A binder for this site on Cmr5, a CRISPR type III-B/RAMP module-associated protein from an Anaerolineales bacterium, has a mixed surface to complement. Acidic and amide side chains lie among aliphatic ones, with aromatic rings and arginines nearby. Covering the nonpolar parts is favorable, but any polar group stripped of water along the way needs a new partner.

The target sequence, possibly one domain of the protein: MKTAEAESNQAIFLQQQIDLYTEELVEMADKTLSEARMKKIVKDRNGLKTAQLNNLLGVAQESPSVAPIRNWVHFQMGRRETSRAWSDSGFGEDVLNNLKEISKFAQEAVKAAFKDADITPTKKDLRETNLKMVRLYAGYLKRWFVARGGQN

The starting design, a 94-residue minibinder with two helices at the interface: HFSFSRRTLKEALRVIEKKQKATRQFMQAIRAYLQKAKRELRAINRSAKSKSKKGKRRRKSLRDRIRNLEAFLAEYREEFRELQQAEELIEALL

Co-folded model of the target and the binder:
């Protein structure tokens, strides 16, 4: 028996659950790039730049899971050219902590989407959900950065 | 007959409301910063130093920033309009 229609409906339910976290992800990004932090990290010659957030978004969009994204953030925190923006400010540590929280959101979204389903979510469902939410968060970081006067 | 379930349509409205709220917040923040940048540009244009090398560099920087902010604001306005249109269509189906 073909179940393509049931699988398509399940994907819609999952995407709806992901999107219901919009407010949480926007607020998370708001706190990460608060106005107070922006004053500290954009005035410095070696501060946070739009290009660095574009790079984060690119890594998030191309990565098959969250692990390479987490590794990339650690790398920015350790590089001489970027550590002032990512490590000294606390920005990178907050991003890393938020990736842990987003993993919890992804677990909740998958649970909610599959609550009434006859099928059990797979590790792939969770991995892909987590990744989608991280991509949304990275996009909201860029939106707040721009809105608060961040540019090159 | 094939139709959308009411549950699916109601969930879509909730999603749209969340996205509208987020887009409105971004637009409000951009408008505030845009007005600040425009006020600063007008002050530089009236300054006796407006024709200096530093003044010309600052003026160009502010104009570029304003242009970028206006482009983002236009994108968010279109996004908000699309969300409104989607909301109207879904409400008509309910």
């Amino acid at each position: 028996m073909k179940t393509a229609e049931a699988e398509s409906n399940q994907a819609i339910f999952l995407q709806q659950q992901i999107d219901l976290y919009t407010e949480e992800l926007v607020e998370m990004a708001d706190k990460t790039l608060s106005e107070a932090r922006m004053k500290k990290i954009v005035k410095d010659r070696n501060g946070l730049k739009t290009a660095q957030l574009n790079n984060l978004l690119g890594v998030a969009q191309e990565s098959p899971s969250v692990a390479p994204i987490r590794n990339w953030v650690h790398f920015q925190m350790g590089r001489r050219e970027t550590s002032r923006a990512w490590s000294d400010s606390g920005f990178g540590e907050d991003v890393l902590n938020n990736l842990k929280e987003i993993s919890k959101f992804a677990q909740e979204a998958v649970k909610a989407a599959f609550k009434d389903a006859d099928i059990t979510p797979t590790k792939k469902d969770l991995r892909e959900t987590n990744l989608k939410m991280v991509r949304l968060y990275a996009g909201y970081l860029k939106r707040w950065f721009v809105a608060r006067g961040g540019q090159n | 007959h094939f139709s959308f379930s009411r549950r699916t349509l109601k969930e879509a409205l909730r999603v749209i409301e969340k996205k509208q709220k987020a887009t409105r917040q971004f637009m409000q923040a951009i408008r505030a910063y845009l007005q600040k940048a425009k006020r600063e540009l007008r002050a530089i244009n009236r300054s006796a130093k407006s024709k200096s090398k530093k003044g010309k560099r600052r003026r160009k920087s502010l104009r570029d920033r304003i242009r970028n902010l206006e482009a983002f604001l236009a994108e968010y306005r279109e996004e908000f309009r699309e969300l409104q249109q989607a909301e109207e269509l879904i409400e008509a189906l309910l």

Nothing here is measured in a laboratory: the structures are computed, and each effect is judged from the predicted interface. Every candidate is made from, and compared with, the best design so far, called the working design. Replacements are always in the binder.

## Candidate 1: positions 2, 22 and 72

The replacements are F2→W, A22→F and F72→R. F2, in a loop, has no lasting target contact. A22, in the first helix, grazes target T22 and V26, and F72, in the second, rests on target V146.

According to the structural model, the combination greatly decreases binding, and no reliable pose emerges. Crowding at position 22 or a charge against a valine could be responsible, but the effects cannot be separated.

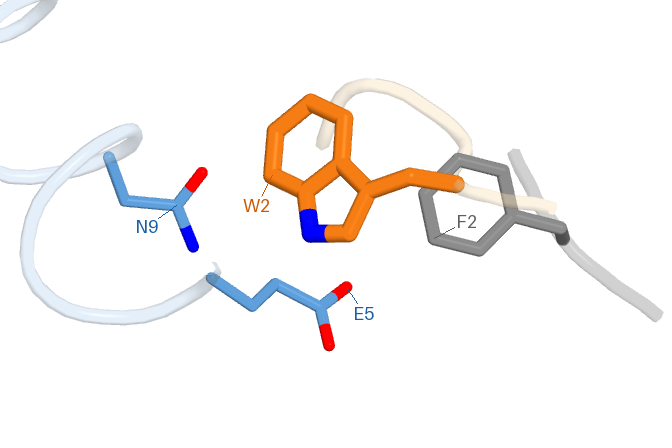
F2→W near target E5 and N9, overlaid on the earlier design's pose, with the old side chain gray, the new one orange and target residues blue. Only one of the repeated predictions is pictured each time, with dashes for its possible hydrogen bonds; a bond that most other predictions lack is treated as absent in the text.

## Candidate 2: positions 22 and 68

A22→Q puts an amide where alanine brushes target T22 and V26. It comes with N68→S, at a second-helix position with no steady contact.

The pair sharply weakens predicted binding, leaving the binder without a dependable placement. Glutamine is the likelier cause, since a long polar group may sit poorly against valine, though it is not tested alone.

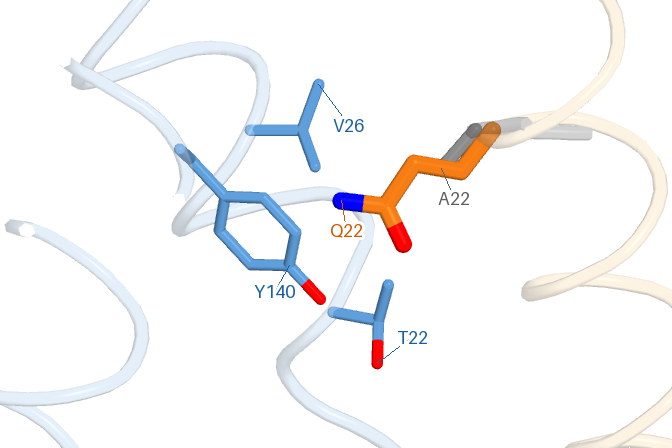
A22→Q, overlaid on the earlier design's pose, with target T22, V26 and Y140.

## Candidate 3: position 29

A29→T enlarges a first-helix residue that lightly touches target W144 and A147.

With threonine in place, the modelled binder underperforms the working design. T29 packs against W144, but binder Y33 loses contact with target G149. The branched side chain may nudge the helix away, gaining one contact at the expense of the next turn.

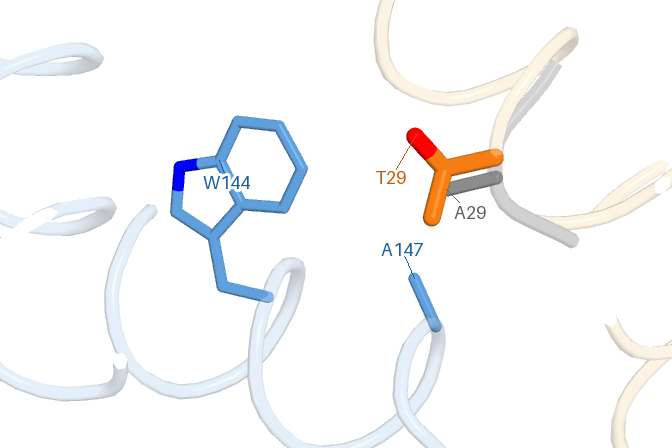
A29→T beside target W144 and A147.

## Candidate 4: positions 65 and 69

R65→L and L69→V alter neighboring turns of the second helix. R65 skims target G149 and Q151, and L69 skims target V146.

According to the model, binding is essentially unaffected. L65 lies against G149, while V69 remains marginal. In the first helix, E11 gains a hydrogen bond to target Q17, and V15 and K18 add packing. These contacts bring no evident net benefit, and the starting design stays.

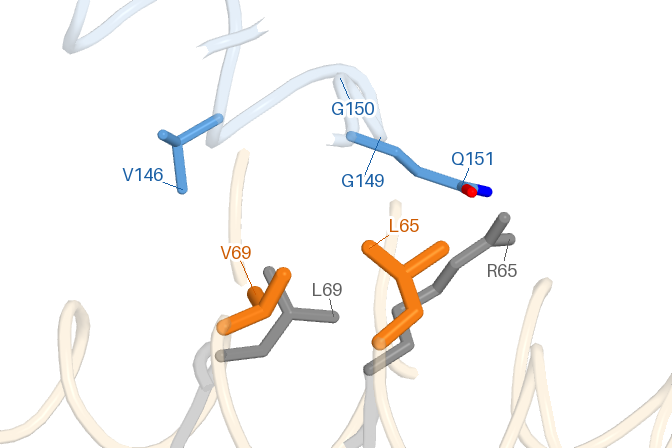
R65→L and L69→V with target V146, G149, G150 and Q151.

## Candidate 5: positions 22 and 65

A22→L and R65→H replace residues in faint contact with target T22 and V26, and with target G149 and Q151, respectively.

Together they leave predicted binding about as it is. L22 packs on T22 and V26, H65 hydrogen-bonds to the backbone of target A147 and G149, and binder Y33 and S61 gain hydrogen bonds nearby. However, binder K18 loses its salt bridge to target E23, and F26 leaves target Y140. Gains and losses plausibly cancel, and neither replacement is kept.

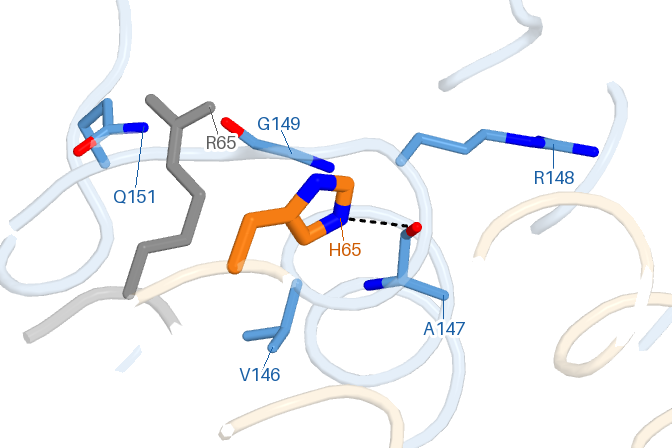
R65→H beside target V146, A147, R148, G149 and Q151.

## Candidate 6: positions 7 and 79

R7→Y changes a first-helix residue with no steady contact. E79→F changes a second-helix residue that forms a salt bridge with target R143.

With both in place, the binder is predicted to fall far short of the working design and has no convincing pose. An aromatic ring can stack against arginine but cannot balance its charge, so the lost carboxylate is the natural suspect.

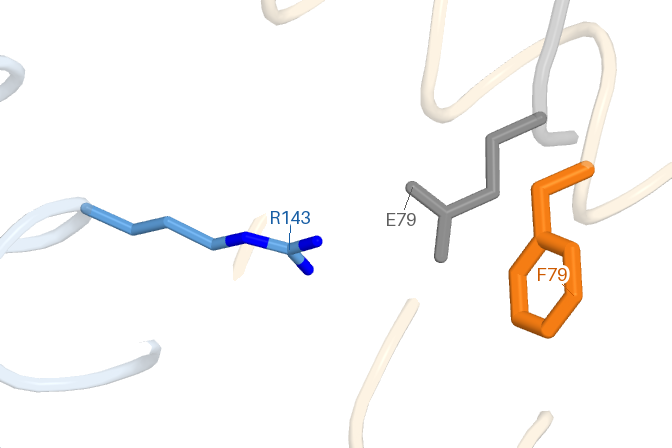
E79→F opposite target R143.

## Candidate 7: position 79

E79→L, on its own, substitutes a hydrocarbon side chain for the acidic partner of target R143.

According to the model, this greatly decreases binding, and the complex has no reliable arrangement. The loss belongs to position 79 alone. Leucine offers neither charge nor hydrogen bonds, which suggests that R143 needs a polar partner here.

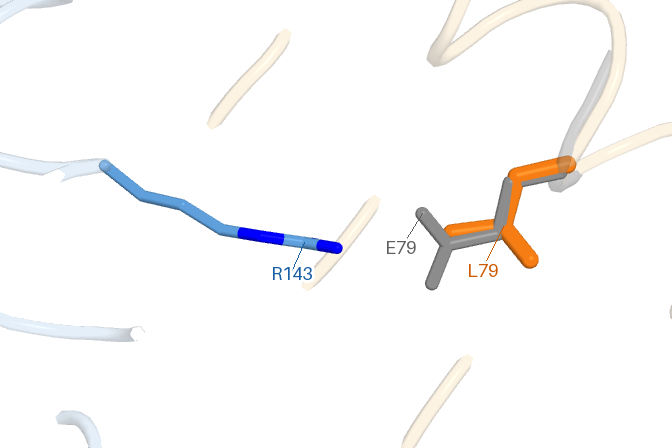
E79→L, overlaid on the earlier design's pose, opposite target R143.

## Candidate 8: position 26

F26→M replaces a first-helix ring nestled among target V26, Y140, R143 and W144.

This single replacement severely weakens predicted binding, and no trustworthy pose remains. Methionine is also nonpolar, so hydrophobicity alone seems insufficient. A rigid, flat ring probably fits between these aromatic and arginine side chains in a way that a flexible chain cannot.

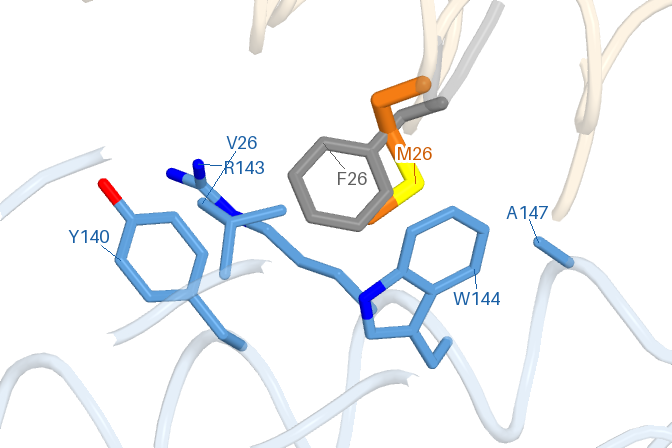
F26→M among target V26, Y140, R143, W144 and A147.

## Candidate 9: position 22

A22→V adds two methyl groups to the residue that just reaches target T22 and V26.

With valine in place, the modelled binder outbinds the working design and succeeds it. V22 packs against target T22, E23 and V26, and binder K18 now packs on E23 too. A compact nonpolar group apparently fills a shallow gap. That fits the neutral candidate with leucine and the losses with phenylalanine and glutamine, although each of those carries other replacements.

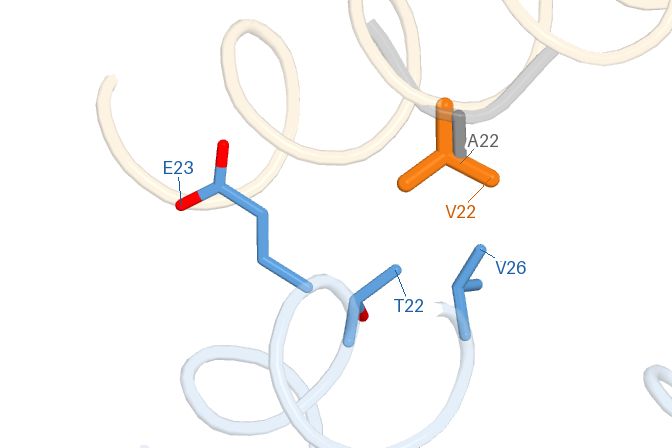
A22→V against target T22, E23 and V26.

## Candidate 10: positions 21 and 27

K21→R and M27→I both lie in the first helix. K21 packs against target E23 and forms a salt bridge with it, while M27 has no steady contact.

According to the model, the pair increases binding, and both are carried forward. R21 keeps the salt bridge without the packing, I27 stays off the target, and binder L69 settles onto target V146. Arginine may engage the carboxylate better, or isoleucine may act within the binder. The contacts do not decide between these.

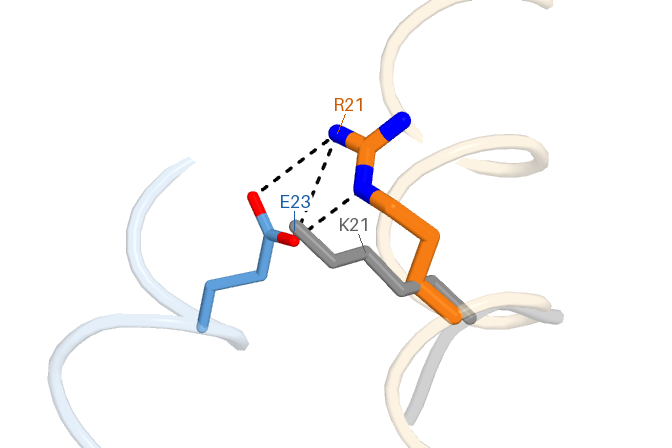
K21→R facing target E23.

## Candidate 11: position 12

A12→S adds a hydroxyl to a first-helix residue that grazes target Q16.

The replacement leaves predicted binding much as it is and is not retained. S12 hydrogen-bonds to Q16, but such a bond may merely take the place of those both groups make with water.

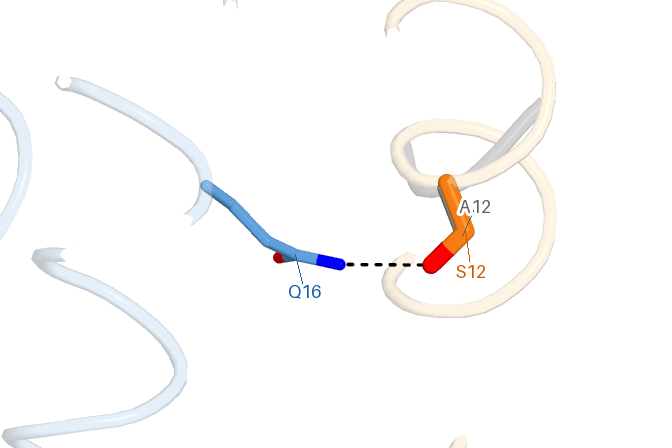
A12→S next to target Q16.

## Candidate 12: positions 4 and 25

F4→A shortens a loop residue that rests on target I12. Q25→S shortens a first-helix residue that brushes target V26 and W144.

With these in place, the binder is expected to perform far below the working design. A4 no longer holds I12, S25 only skims W144, and binder L69 slips off target V146. Uncovering the nonpolar I12 is a plausible cost, though serine, a poorer helix former than glutamine, may contribute.

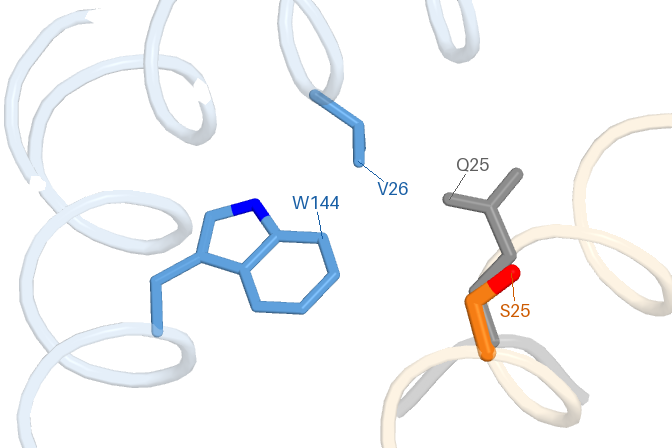
Q25→S near target V26 and W144.

## Candidate 13: positions 69 and 79

L69→I alters the residue packed on target V146, and E79→L removes the salt bridge to target R143.

According to the model, binding decreases greatly. Neither new side chain keeps a steady contact, and a new hydrogen bond from binder Y76 to R143 does not compensate. Since E79→L is already damaging alone, it could account for the result without any help from isoleucine.

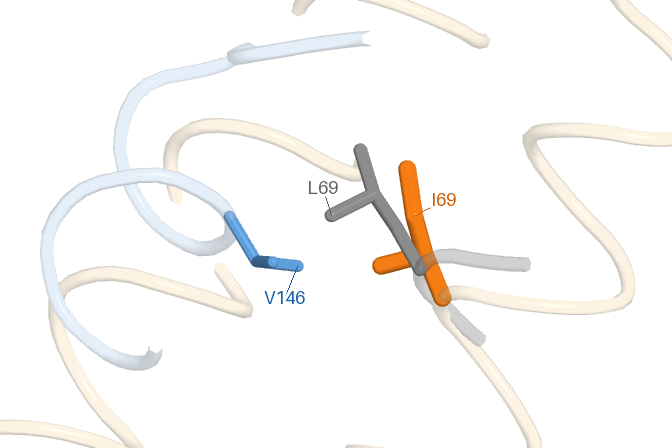
L69→I near target V146.

## Candidate 14: position 79

E79→Q keeps the size and shape of the residue paired with target R143 but removes its charge.

The replacement weakens predicted binding, though by less than leucine does. Q79 hardly reaches R143, while binder F26 loses contact with target V26 and binder L69 with target V146. Polarity alone seems insufficient: the negative charge itself probably holds this part of the interface in register.

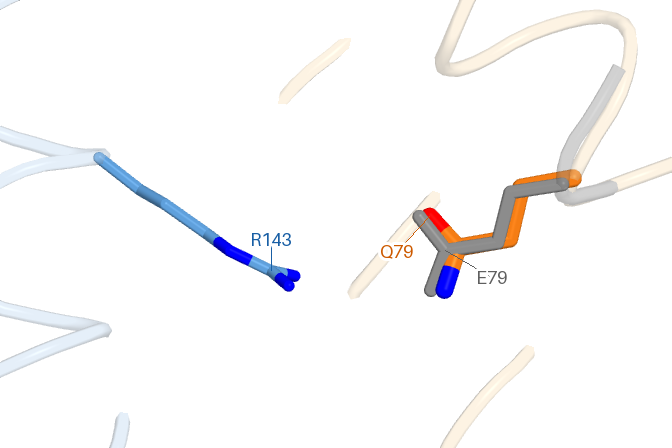
E79→Q opposite target R143.

## Candidate 15: positions 18, 19 and 25

K18→E and K19→E reverse two first-helix charges, and Q25→S accompanies them. K18 packs on target L20 and E23 and forms a salt bridge with the latter. K19 pairs with target D19, and Q25 grazes target V26 and W144.

With all three in place, the modelled binder falls far behind the working design and finds no secure pose. Carboxylates facing carboxylates would be expected to repel. However, Q25→S appears in both this candidate and candidate 12, so it cannot be cleared.

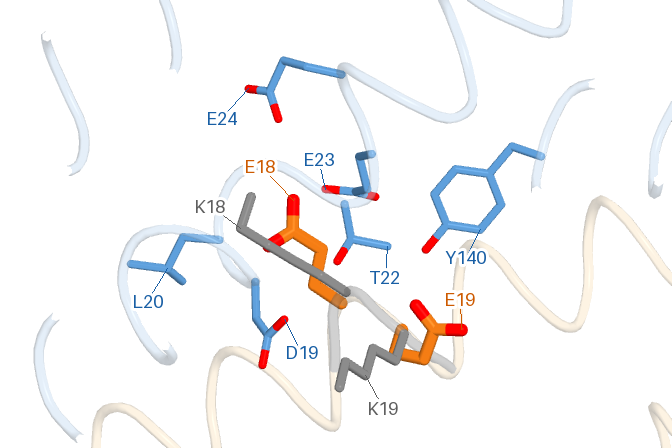
K18→E and K19→E, overlaid on the earlier design's pose, with target D19, L20, T22, E23, E24 and Y140.

## Candidate 16: positions 8 and 76

T8→V changes a first-helix residue whose backbone hydrogen-bonds to target Q16. Y76→N changes a second-helix ring lying against target R143.

According to the model, the pair increases binding, and this becomes the working design. V8 keeps the backbone bond and packs on target I12 and F13, while N76 hydrogen-bonds to R143. Binder R7 gains contact with F13, and F72 with R143 and target A147, although L69 loosens from target V146. A methyl in place of a hydroxyl suits the nonpolar patch, and a smaller residue at 76 may let F72 approach. Either could supply the gain.

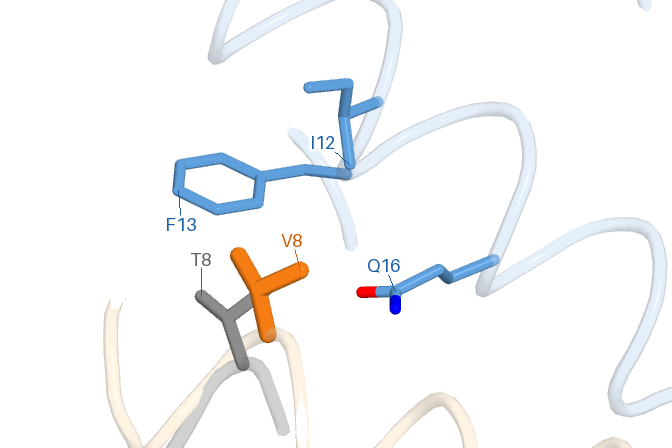
T8→V with target I12, F13 and Q16.

## Candidate 17: position 11

E11→Q neutralizes a first-helix residue that now only skims target Q16, Q17 and L20.

The replacement leaves predicted binding roughly unchanged and is set aside. Q11 packs on Q16. Unlike E79, this glutamate has no salt bridge to the target, which probably explains why the same chemical change costs so little here.

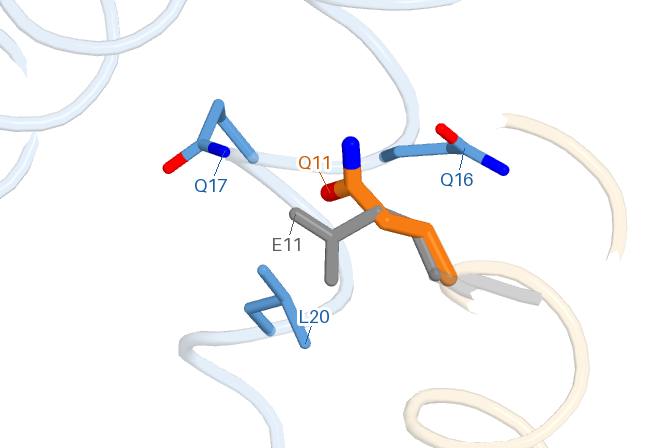
E11→Q beside target Q16, Q17 and L20.

## Candidate 18: positions 15, 32 and 69

The replacements are V15→I, A32→K and L69→I. In the first helix, V15 rests on target D19 and L20, and A32 has no steady contact. L69 lightly touches target V146 and A147.

With these in place, the binder is predicted to outbind the working design, and all three are kept. I15 extends its packing to target Q16, K32 forms a salt bridge with target E35, and I69 has no lasting contact. Binder E11 takes over from R14 against L20. Broader packing and the added ion pair are the likely contributors, though neither is isolated.

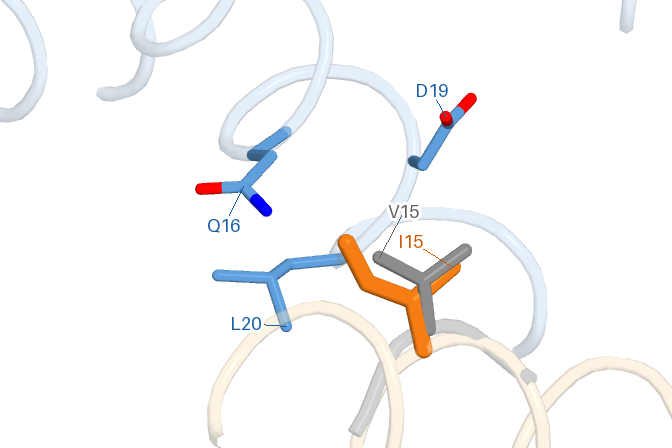
V15→I against target Q16, D19 and L20.

## What the site asks of a binder

Candidate 18 is the best design overall, with a confidently modelled interface and far better predicted binding than the start. It carries T8→V, V15→I, K21→R, A22→V, M27→I, A32→K, L69→I and Y76→N.

Its sequence: HFSFSRRVLKEALRIIEKKQRVTRQFIQAIRKYLQKAKRELRAINRSAKSKSKKGKRRRKSLRDRIRNIEAFLAENREEFRELQQAEELIEALL

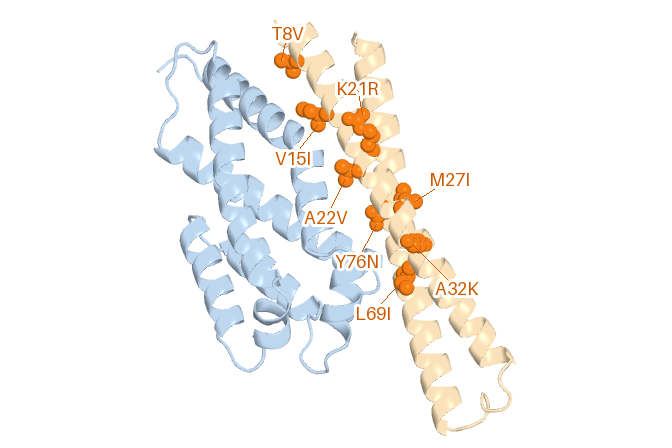
The final complex, with the target pale blue, the binder pale orange and side chains that differ from the start as orange spheres.

The predictions favor a nonpolar core with charges matched around it. Single replacements give the firmest evidence: an aromatic ring at binder position 26 among target V26, Y140, R143 and W144, a carboxylate at 79 for R143, a compact nonpolar residue at 22, and alanine over threonine at 29.

On less direct evidence, they favor nonpolar residues at binder positions 4, 8 and 15 to cover target I12, F13 and L20, and phenylalanine at 72 against target V146. Positive side chains at 18, 19, 21 and 32 meet target D19, E23 and E35, and asparagine at 76 gives R143 a further partner.

The predictions weigh against removing the ring at 26 or the charge at 79, and more tentatively against bulky or polar groups at 22 and acids facing target D19 and E23. Extra contacts near binder positions 12 and 65 bring no clear predicted gain, so a new interaction is best judged together with whatever it displaces.